# Mutating a nanobody against a phage tail assembly chaperone

The starting design is a nanobody that rests all three CDR loops on a largely helical surface of its target, phage tail assembly chaperone G from Terribacillus. Every structure and binding outcome here is computed rather than measured.

Target sequence: MALTLKLTLTDDKGKQKEKLYTINKVKAVFLRKALEQDMRIDYTEMKLEVVDELVGFCVDVFGHQFSADEFYEGLNTDELFQTVGRIKAYCRGVQGITEANPPAADEEFEENKDTEPVGK

Starting nanobody: QVQLQESGGGLVQAGGSLRLSCAASGSSFLVPIMGWYRQAPGKEREFVATITLIGSAIYADSVKGRFTISRDNAKNTVYLQMNSLKPEDTAVYYCAVGYFGFLNSEKSFDYWGQGTQVTVSS

The two are predicted to dock like this:
């Protein structure tokens, strides 16, 4: 099944835009890399170089449809690692993962608010 | 789809020990992050311990030095050895597994067990 990722990026006019990126298949090299990372990386000691490696993995999985800088810009801090984790799970063949960063449940209770940035 | 089954709960006197087990099934791959949470009556569920695939672990301050988390990767099973138990440890203990995230955050865990009761009498 397809996996989608939503990044909220700033255009050249300073306006935030939601960009949707999709992949349909994951090559076995990414499964192998995801498993190798879990056997090597100590997730209790997350240093910048480790975070950058994991983000680079996500960029590679999506075929460089976006850069690492865009991945970091497009995600809030509280969703960064969950997004990485769901992408890795998709690479492992975990069923039912269709969105790398689905909206949080409490965001659904705020549907009356604009989902776009304020201002026009 | 991952299924989780906890076992090993029960009634124990203060100062005693229990060992909880949780087997993960329904996946052909090792689960990278396994952990334990607990919920006492009338309280929110709280973090107890998490272990990674390579065996690194973190603990809630309230259980450090008394509880030990471990895993058997061949069985895809996580354990919680609970020593020097106190009445304050009385709770339903939940096994949880996840693929990545902050190791002490519920958001990092994608699948949860039904829980096993631990009761520590004084």
């Amino acid at each position: 099944m397809a996996l989608t990722l939503k990044l909220t990026l700033t255009d050249d006019k300073g306006k935030q835009k939601e960009k949707l990126y999709t992949i349909n298949k994951v090559k076995a090299v990414f499964l192998r890399k995801a498993l190798e990372q879990d056997m090597r990386i100590d997730y209790t000691e997350m240093k910048l170089e480790v975070v950058d490696e994991l983000v680079g993995f996500c960029v590679d999985v999506f075929g460089h449809q976006f850069s690492a800088d865009e991945f970091y810009e497009g995600l809030n801090t509280d969703e960064l690692f969950q997004t990485v984790g769901r992408i890795k799970a998709y690479c492992r063949g975990v069923q039912g993962i269709t969105e790398a960063n689905p909206p949080a449940a409490d965001e659904e209770f705020e549907e009356n608010k604009d989902t776009e940035p304020v201002g026009k | 789809q991952v299924q989780l089954q906890e076992s090993g709960g029960g009634l124990v006197q203060a100062g005693g020990s229990l060992r909880l087990s949780c087997a993960a099934s329904g996946s052909s791959f090792l689960v990278p992050i396994m952990g334990w949470y607990r919920q006492a009556p009338g309280k929110e569920r709280e973090f107890v311990a998490t272990i990674t695939l390579i065996g690194s672990a973190i603990y809630a301050d309230s259980v450090k030095g008394r509880f030990t988390i471990s895993r058997d990767n061949a069985k895809n099973t996580v354990y919680l050895q609970m020593n020097s138990l106190k009445p304050e440890d009385t709770a339903v203990y939940y096994c949880a597994v996840g693929y990545f995230g902050f190791l002490n955050s519920e958001k990092s865990f994608d699948y949860w067990g039904q829980g096993t009761q631990v009761t520590v009498s004084s």

Numbering runs sequentially along each chain, without an antibody scheme. In CDR3, F100 sits among target Y43, M46, L54, F81, V84 and G85, flanked by binder Y99, F102 and L103. CDR2 lies along target D38, M39, D42 and T44, while F29 and P32 of CDR1 meet target R92 and D38, respectively. Each design is made from the parent sequence, meaning the best so far.

## K107→M and D110→L

What are these CDR3 mutations likely to do to binding? Likely enhance it greatly.

The old charged side chains hardly reach the target. Now M107 rests on target D78, and L110 lies against target Q82, G85 and R86. The nanobody shifts, bringing its V2 to target V94 and its F29 to target L35, while its S56 loses a hydrogen bond to target D42. Nonpolar side chains seem to cover this patch better, though neither mutation can be credited alone. Both enter the parent sequence.

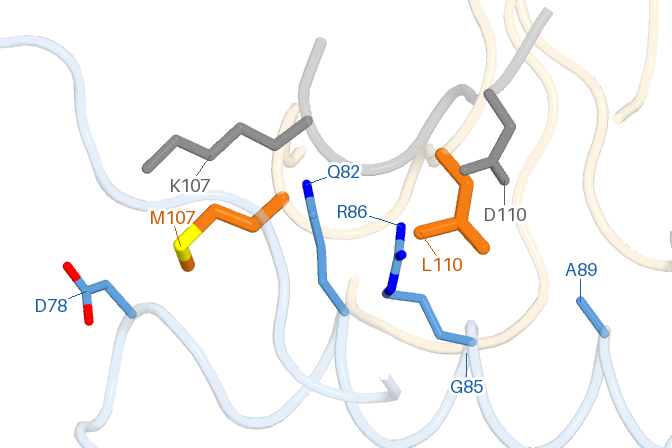
K107→M and D110→L near target D78, Q82, G85 and R86, with old side chains gray, new ones orange and target residues blue. Only one of the repeated predictions is pictured each time, with dashes for its possible hydrogen bonds; the text goes by what most predictions agree on, which may be fewer bonds.

## P32→Q and G101→V

Is this pair likely to harm binding? Yes, the predicted loss is large.

In CDR1, P32 touches target D38 and R92; glutamine hydrogen-bonds to D38 and trades R92 for target Y43. In CDR3, G101 only grazes the target, whereas valine also presses on Y43. The pose moves, and the binder's first two residues lose hold of target Q95 and V94. Proline and glycine may set loop shapes that matter more than an added hydrogen bond. Neither mutation is kept.

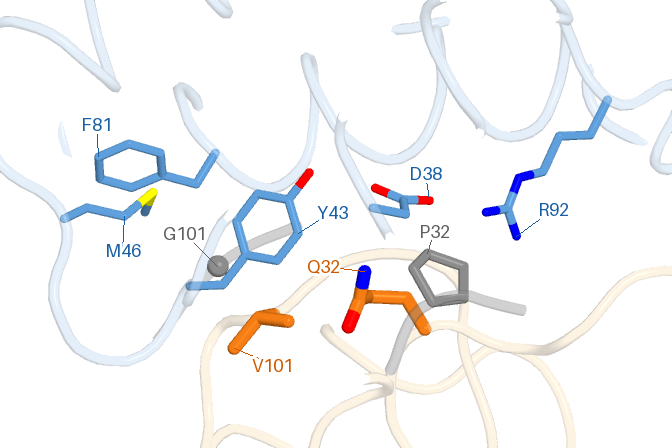
P32→Q and G101→V with target D38, Y43, M46, F81 and R92.

## F102→W and L110→F

Suppose both larger side chains are introduced into CDR3. What happens to binding? It probably weakens.

W102 keeps target F81 but loses target M46, while F110 adds target I97 to leucine's contacts. The nanobody shifts, and its F100 leaves target V51. The extra bulk may unseat the central loop, and the parent sequence stands.

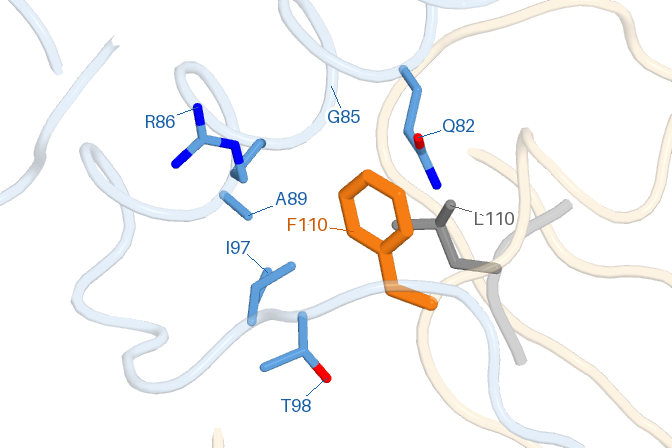
L110→F with target Q82, G85, R86 and I97.

## L53→R

What is arginine at this CDR2 position likely to do to binding? Likely diminish it sharply.

Both residues lie against target D38 and M39, so the contacts alone do not explain the loss. A nearby aspartate might seem to invite arginine, but no salt bridge appears. Leucine plausibly suits the methionine better and avoids the cost of partly burying a charge. It stays.

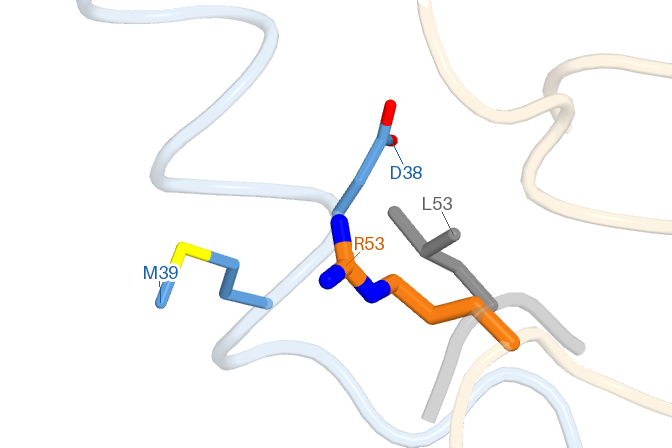
L53→R beside target D38 and M39.

## L30→M

Is this CDR1 mutation likely to hurt binding? No, it is likely neutral.

L30 only brushes target R92, and M30 makes a backbone hydrogen bond to it. Such a bond needs no particular side chain, and here it brings no evident gain. The parent sequence keeps leucine.

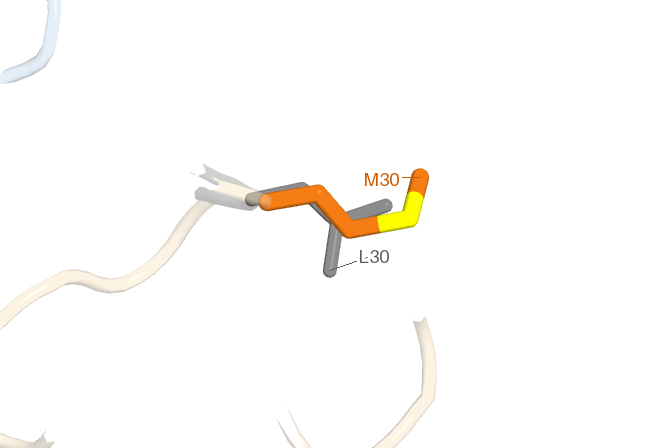
L30→M, with no target residue close enough to draw.

## T52→Y and L53→H

Suppose CDR2 receives these two rings. How does binding respond? It probably becomes much weaker.

T52 scarcely meets target Y43, whereas tyrosine leans on it and hydrogen-bonds to the backbone of target D38 and I41. However, the pose shifts, and binder positions 53 and 54 both lose target M39. The new polar bonds may be poor compensation for uncovering that methionine. Both mutations are dropped.

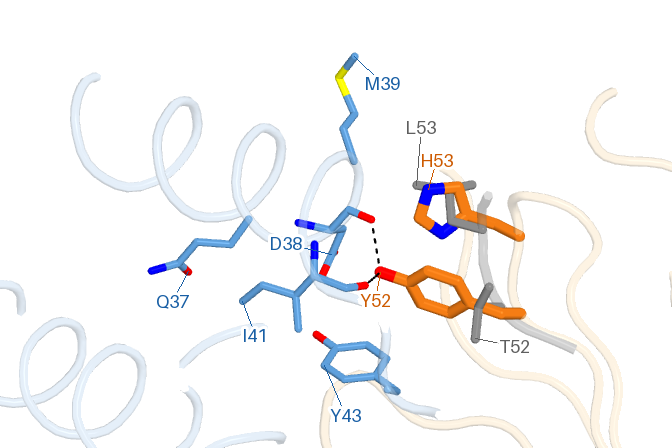
T52→Y and L53→H with target D38, M39, I41 and Y43.

## L30→G and T52→I

What are these mutations likely to do to binding? Likely enhance it.

I52 settles against target D42 and Y43, where threonine made little contact, and CDR2 keeps target M39. G30 forms a backbone hydrogen bond to target R92, which binder F29 releases. Since M30 makes that bond without benefit, isoleucine is a tempting explanation, but no design separates the two mutations. Both join the parent sequence.

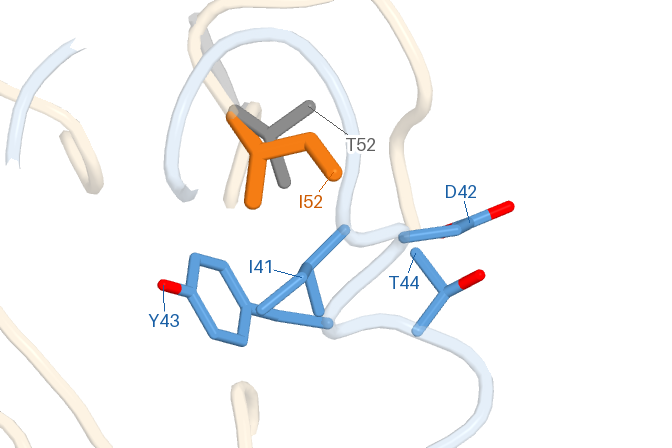
T52→I with target I41, D42, Y43 and T44.

## P32→R and G101→D

Are these charged replacements likely to harm binding? Yes, likely severely.

The prediction finds no reliable placement for this nanobody, so there are no new contacts to read. In the parent sequence, P32 fits against target D38 and R92, and G101 skims target Y43, M46 and F81. Arginine may be too large for the first site, and aspartate may be ill suited to the nonpolar second. Neither is kept.

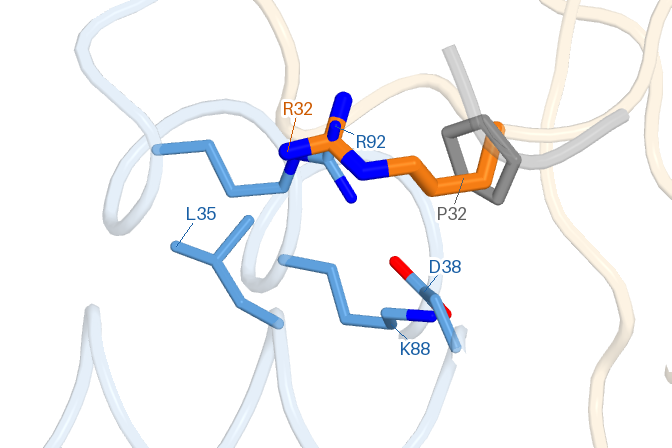
P32→R laid onto the parent's pose, with target L35, D38, K88 and R92.

## F29→L

Suppose this CDR1 ring becomes leucine. What happens to binding? It probably weakens.

F29 lies on target L31 and L35, a hydrophobic patch on one helix. Leucine leaves both and touches target R92 instead. The ring's longer reach seems to be what covers this patch, and phenylalanine remains.

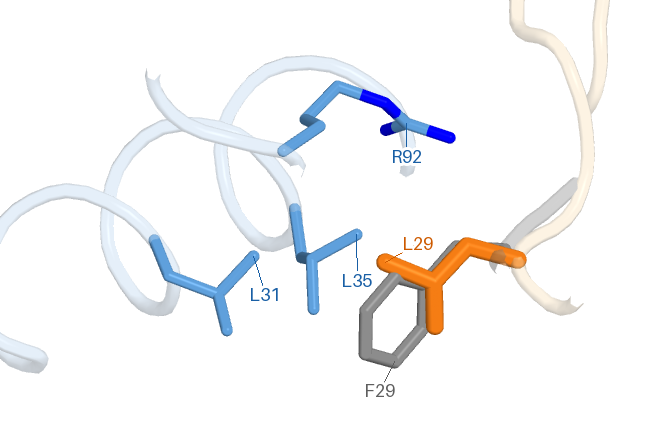
F29→L with target L31, L35 and R92.

## L110→P

What is proline at this CDR3 position likely to do to binding? Likely diminish it greatly.

Leucine covers target Q82, G85 and R86, whereas proline makes no lasting contact. Neighboring binder F109 also loses its backbone hydrogen bond to Q82. Proline probably both removes useful surface and distorts the local backbone, so L110 stays.

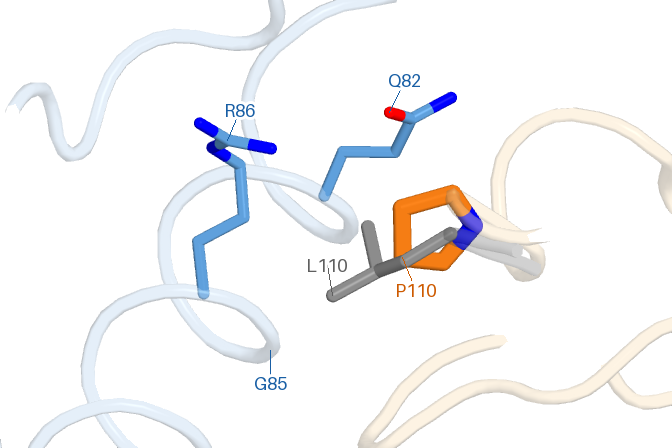
L110→P with target Q82, G85 and R86.

## G30→F and I54→L

Is this combination likely to be harmful to binding? Yes, it likely is.

F30 gains target L35 and M39 but gives up glycine's backbone hydrogen bond to target R92. At binder position 54, leucine touches target M39 and D42 just as isoleucine does. Either the lost bond or the altered branching could be responsible. The parent sequence is unchanged.

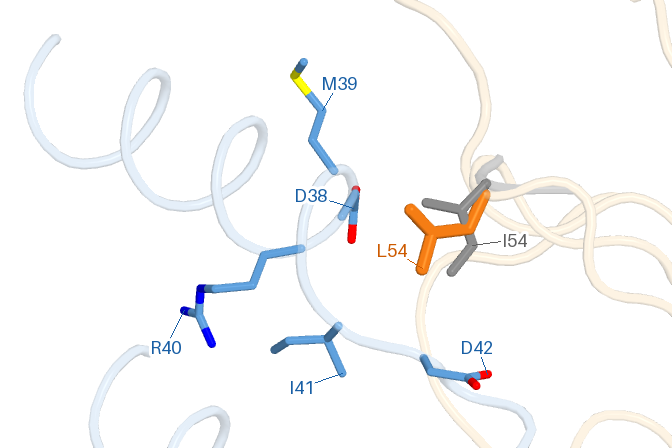
I54→L, with the old binder laid onto the new pose, near target D38, M39 and D42.

## G30→Y and L103→I

Suppose these mutations enter CDR1 and CDR3. What becomes of binding? It probably declines.

Y30 retains the backbone bond to target R92, and I103 retains leucine's contacts with target Y43 and T44. Binder F29 even regains R92, so the contacts leave the decline unexplained. Neither mutation carries forward.

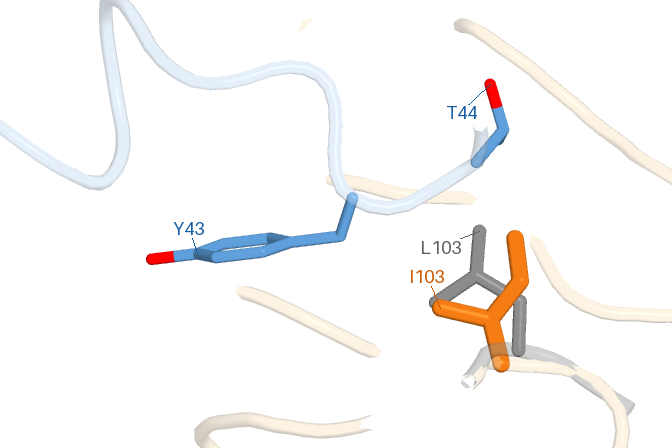
L103→I with target Y43 and T44.

## M107→E

What is glutamate here in CDR3 likely to do to binding? Likely very little.

Methionine's contact with target D78 disappears. E107 makes a backbone hydrogen bond to target Q82 as binder F109 loses its own. Methionine thus seems dispensable, hinting that L110 matters more in their earlier pairing. With no predicted gain, M107 stays.

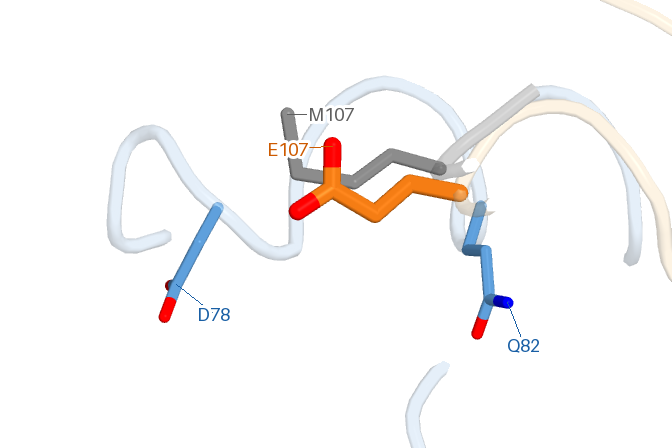
M107→E with target D78 and Q82.

## F102→P

Is proline at this CDR3 position likely to harm binding? No, it is likely beneficial.

P102 keeps target F81 but gives up target M46, and binder I33 leaves target Y43, so added contact cannot explain the gain. Tryptophan has the same partner in a design that fares worse. Proline's rigid backbone may hold the loop in a favorable shape. It enters the parent sequence.

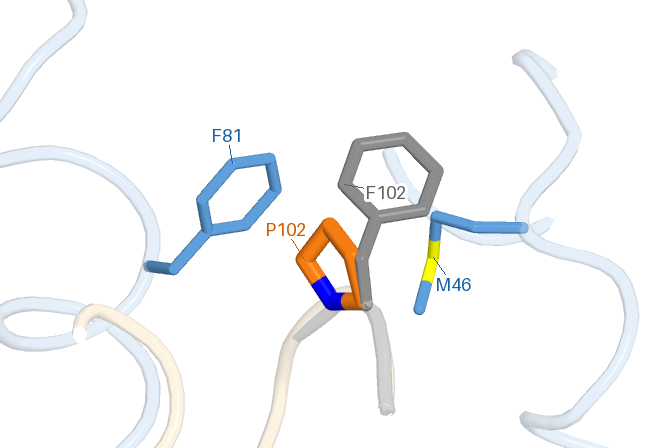
F102→P with target M46 and F81.

## P32→Q and E106→N

Suppose this pair is introduced. What happens to binding? It probably weakens a great deal.

Binder position 106 hardly reaches target Q82 with either residue. Q32 again hydrogen-bonds to target D38 and leaves target R92. As the pose shifts, binder G30, I52 and L53 lose target R92, D42 and M39, respectively. Suspicion falls on replacing P32, though that is never tested alone. The parent sequence stands.

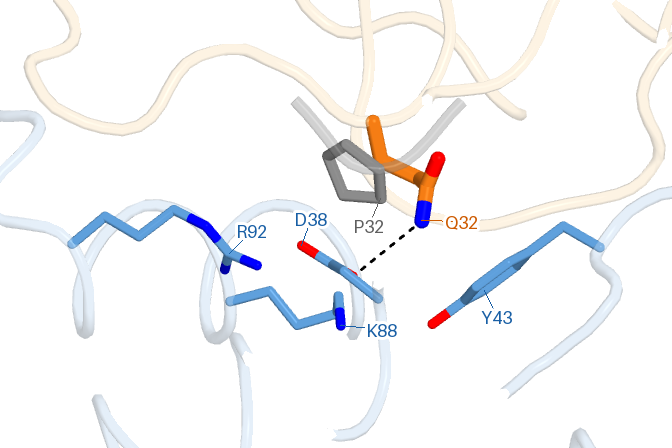
P32→Q with target D38, Y43, K88 and R92.

## What this target wants from a binder

The best design carries L30→G, T52→I, F102→P, K107→M and D110→L. It is predicted to bind far better than the start, with a confidently modelled interface.

Final nanobody: QVQLQESGGGLVQAGGSLRLSCAASGSSFGVPIMGWYRQAPGKEREFVATIILIGSAIYADSVKGRFTISRDNAKNTVYLQMNSLKPEDTAVYYCAVGYFGPLNSEMSFLYWGQGTQVTVSS

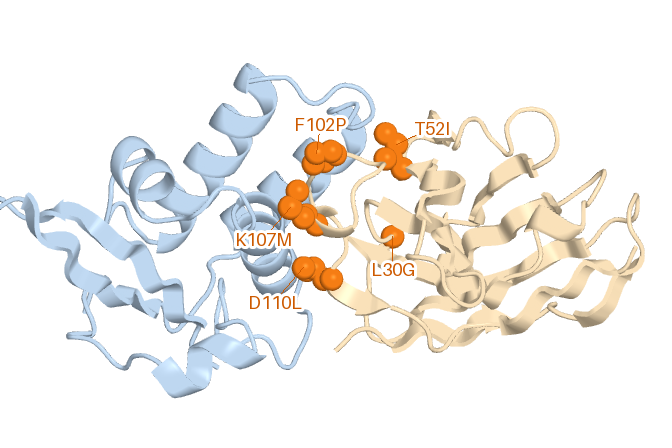
The final complex, with the target pale blue, the binder pale orange and side chains that differ from the start as orange spheres.

The predictions favor a mostly nonpolar binding face. Binder F100, never mutated here, occupies the hydrophobic center among target Y43, M46, V51, L54, F81 and V84. Binder Y99 and L110 cover the target helix from Q82 to R92. Elsewhere, the favored designs place an aromatic F29 on target L31 and L35, and aliphatic I52, L53 and I54 along target D38, M39, D42 and Y43.

Loop shape appears to matter too: the best binder has proline at 32 and 102 and glycine at 30 and 101, while position 107 tolerates methionine or glutamate. The predictions disfavor arginine at binder position 53, leucine at 29 and proline at 110. With less certainty, because the mutations come in pairs, they also disfavor replacing P32 or G101 and adding aromatic bulk at 30, 52, 102 or 110, even where it brings new contacts.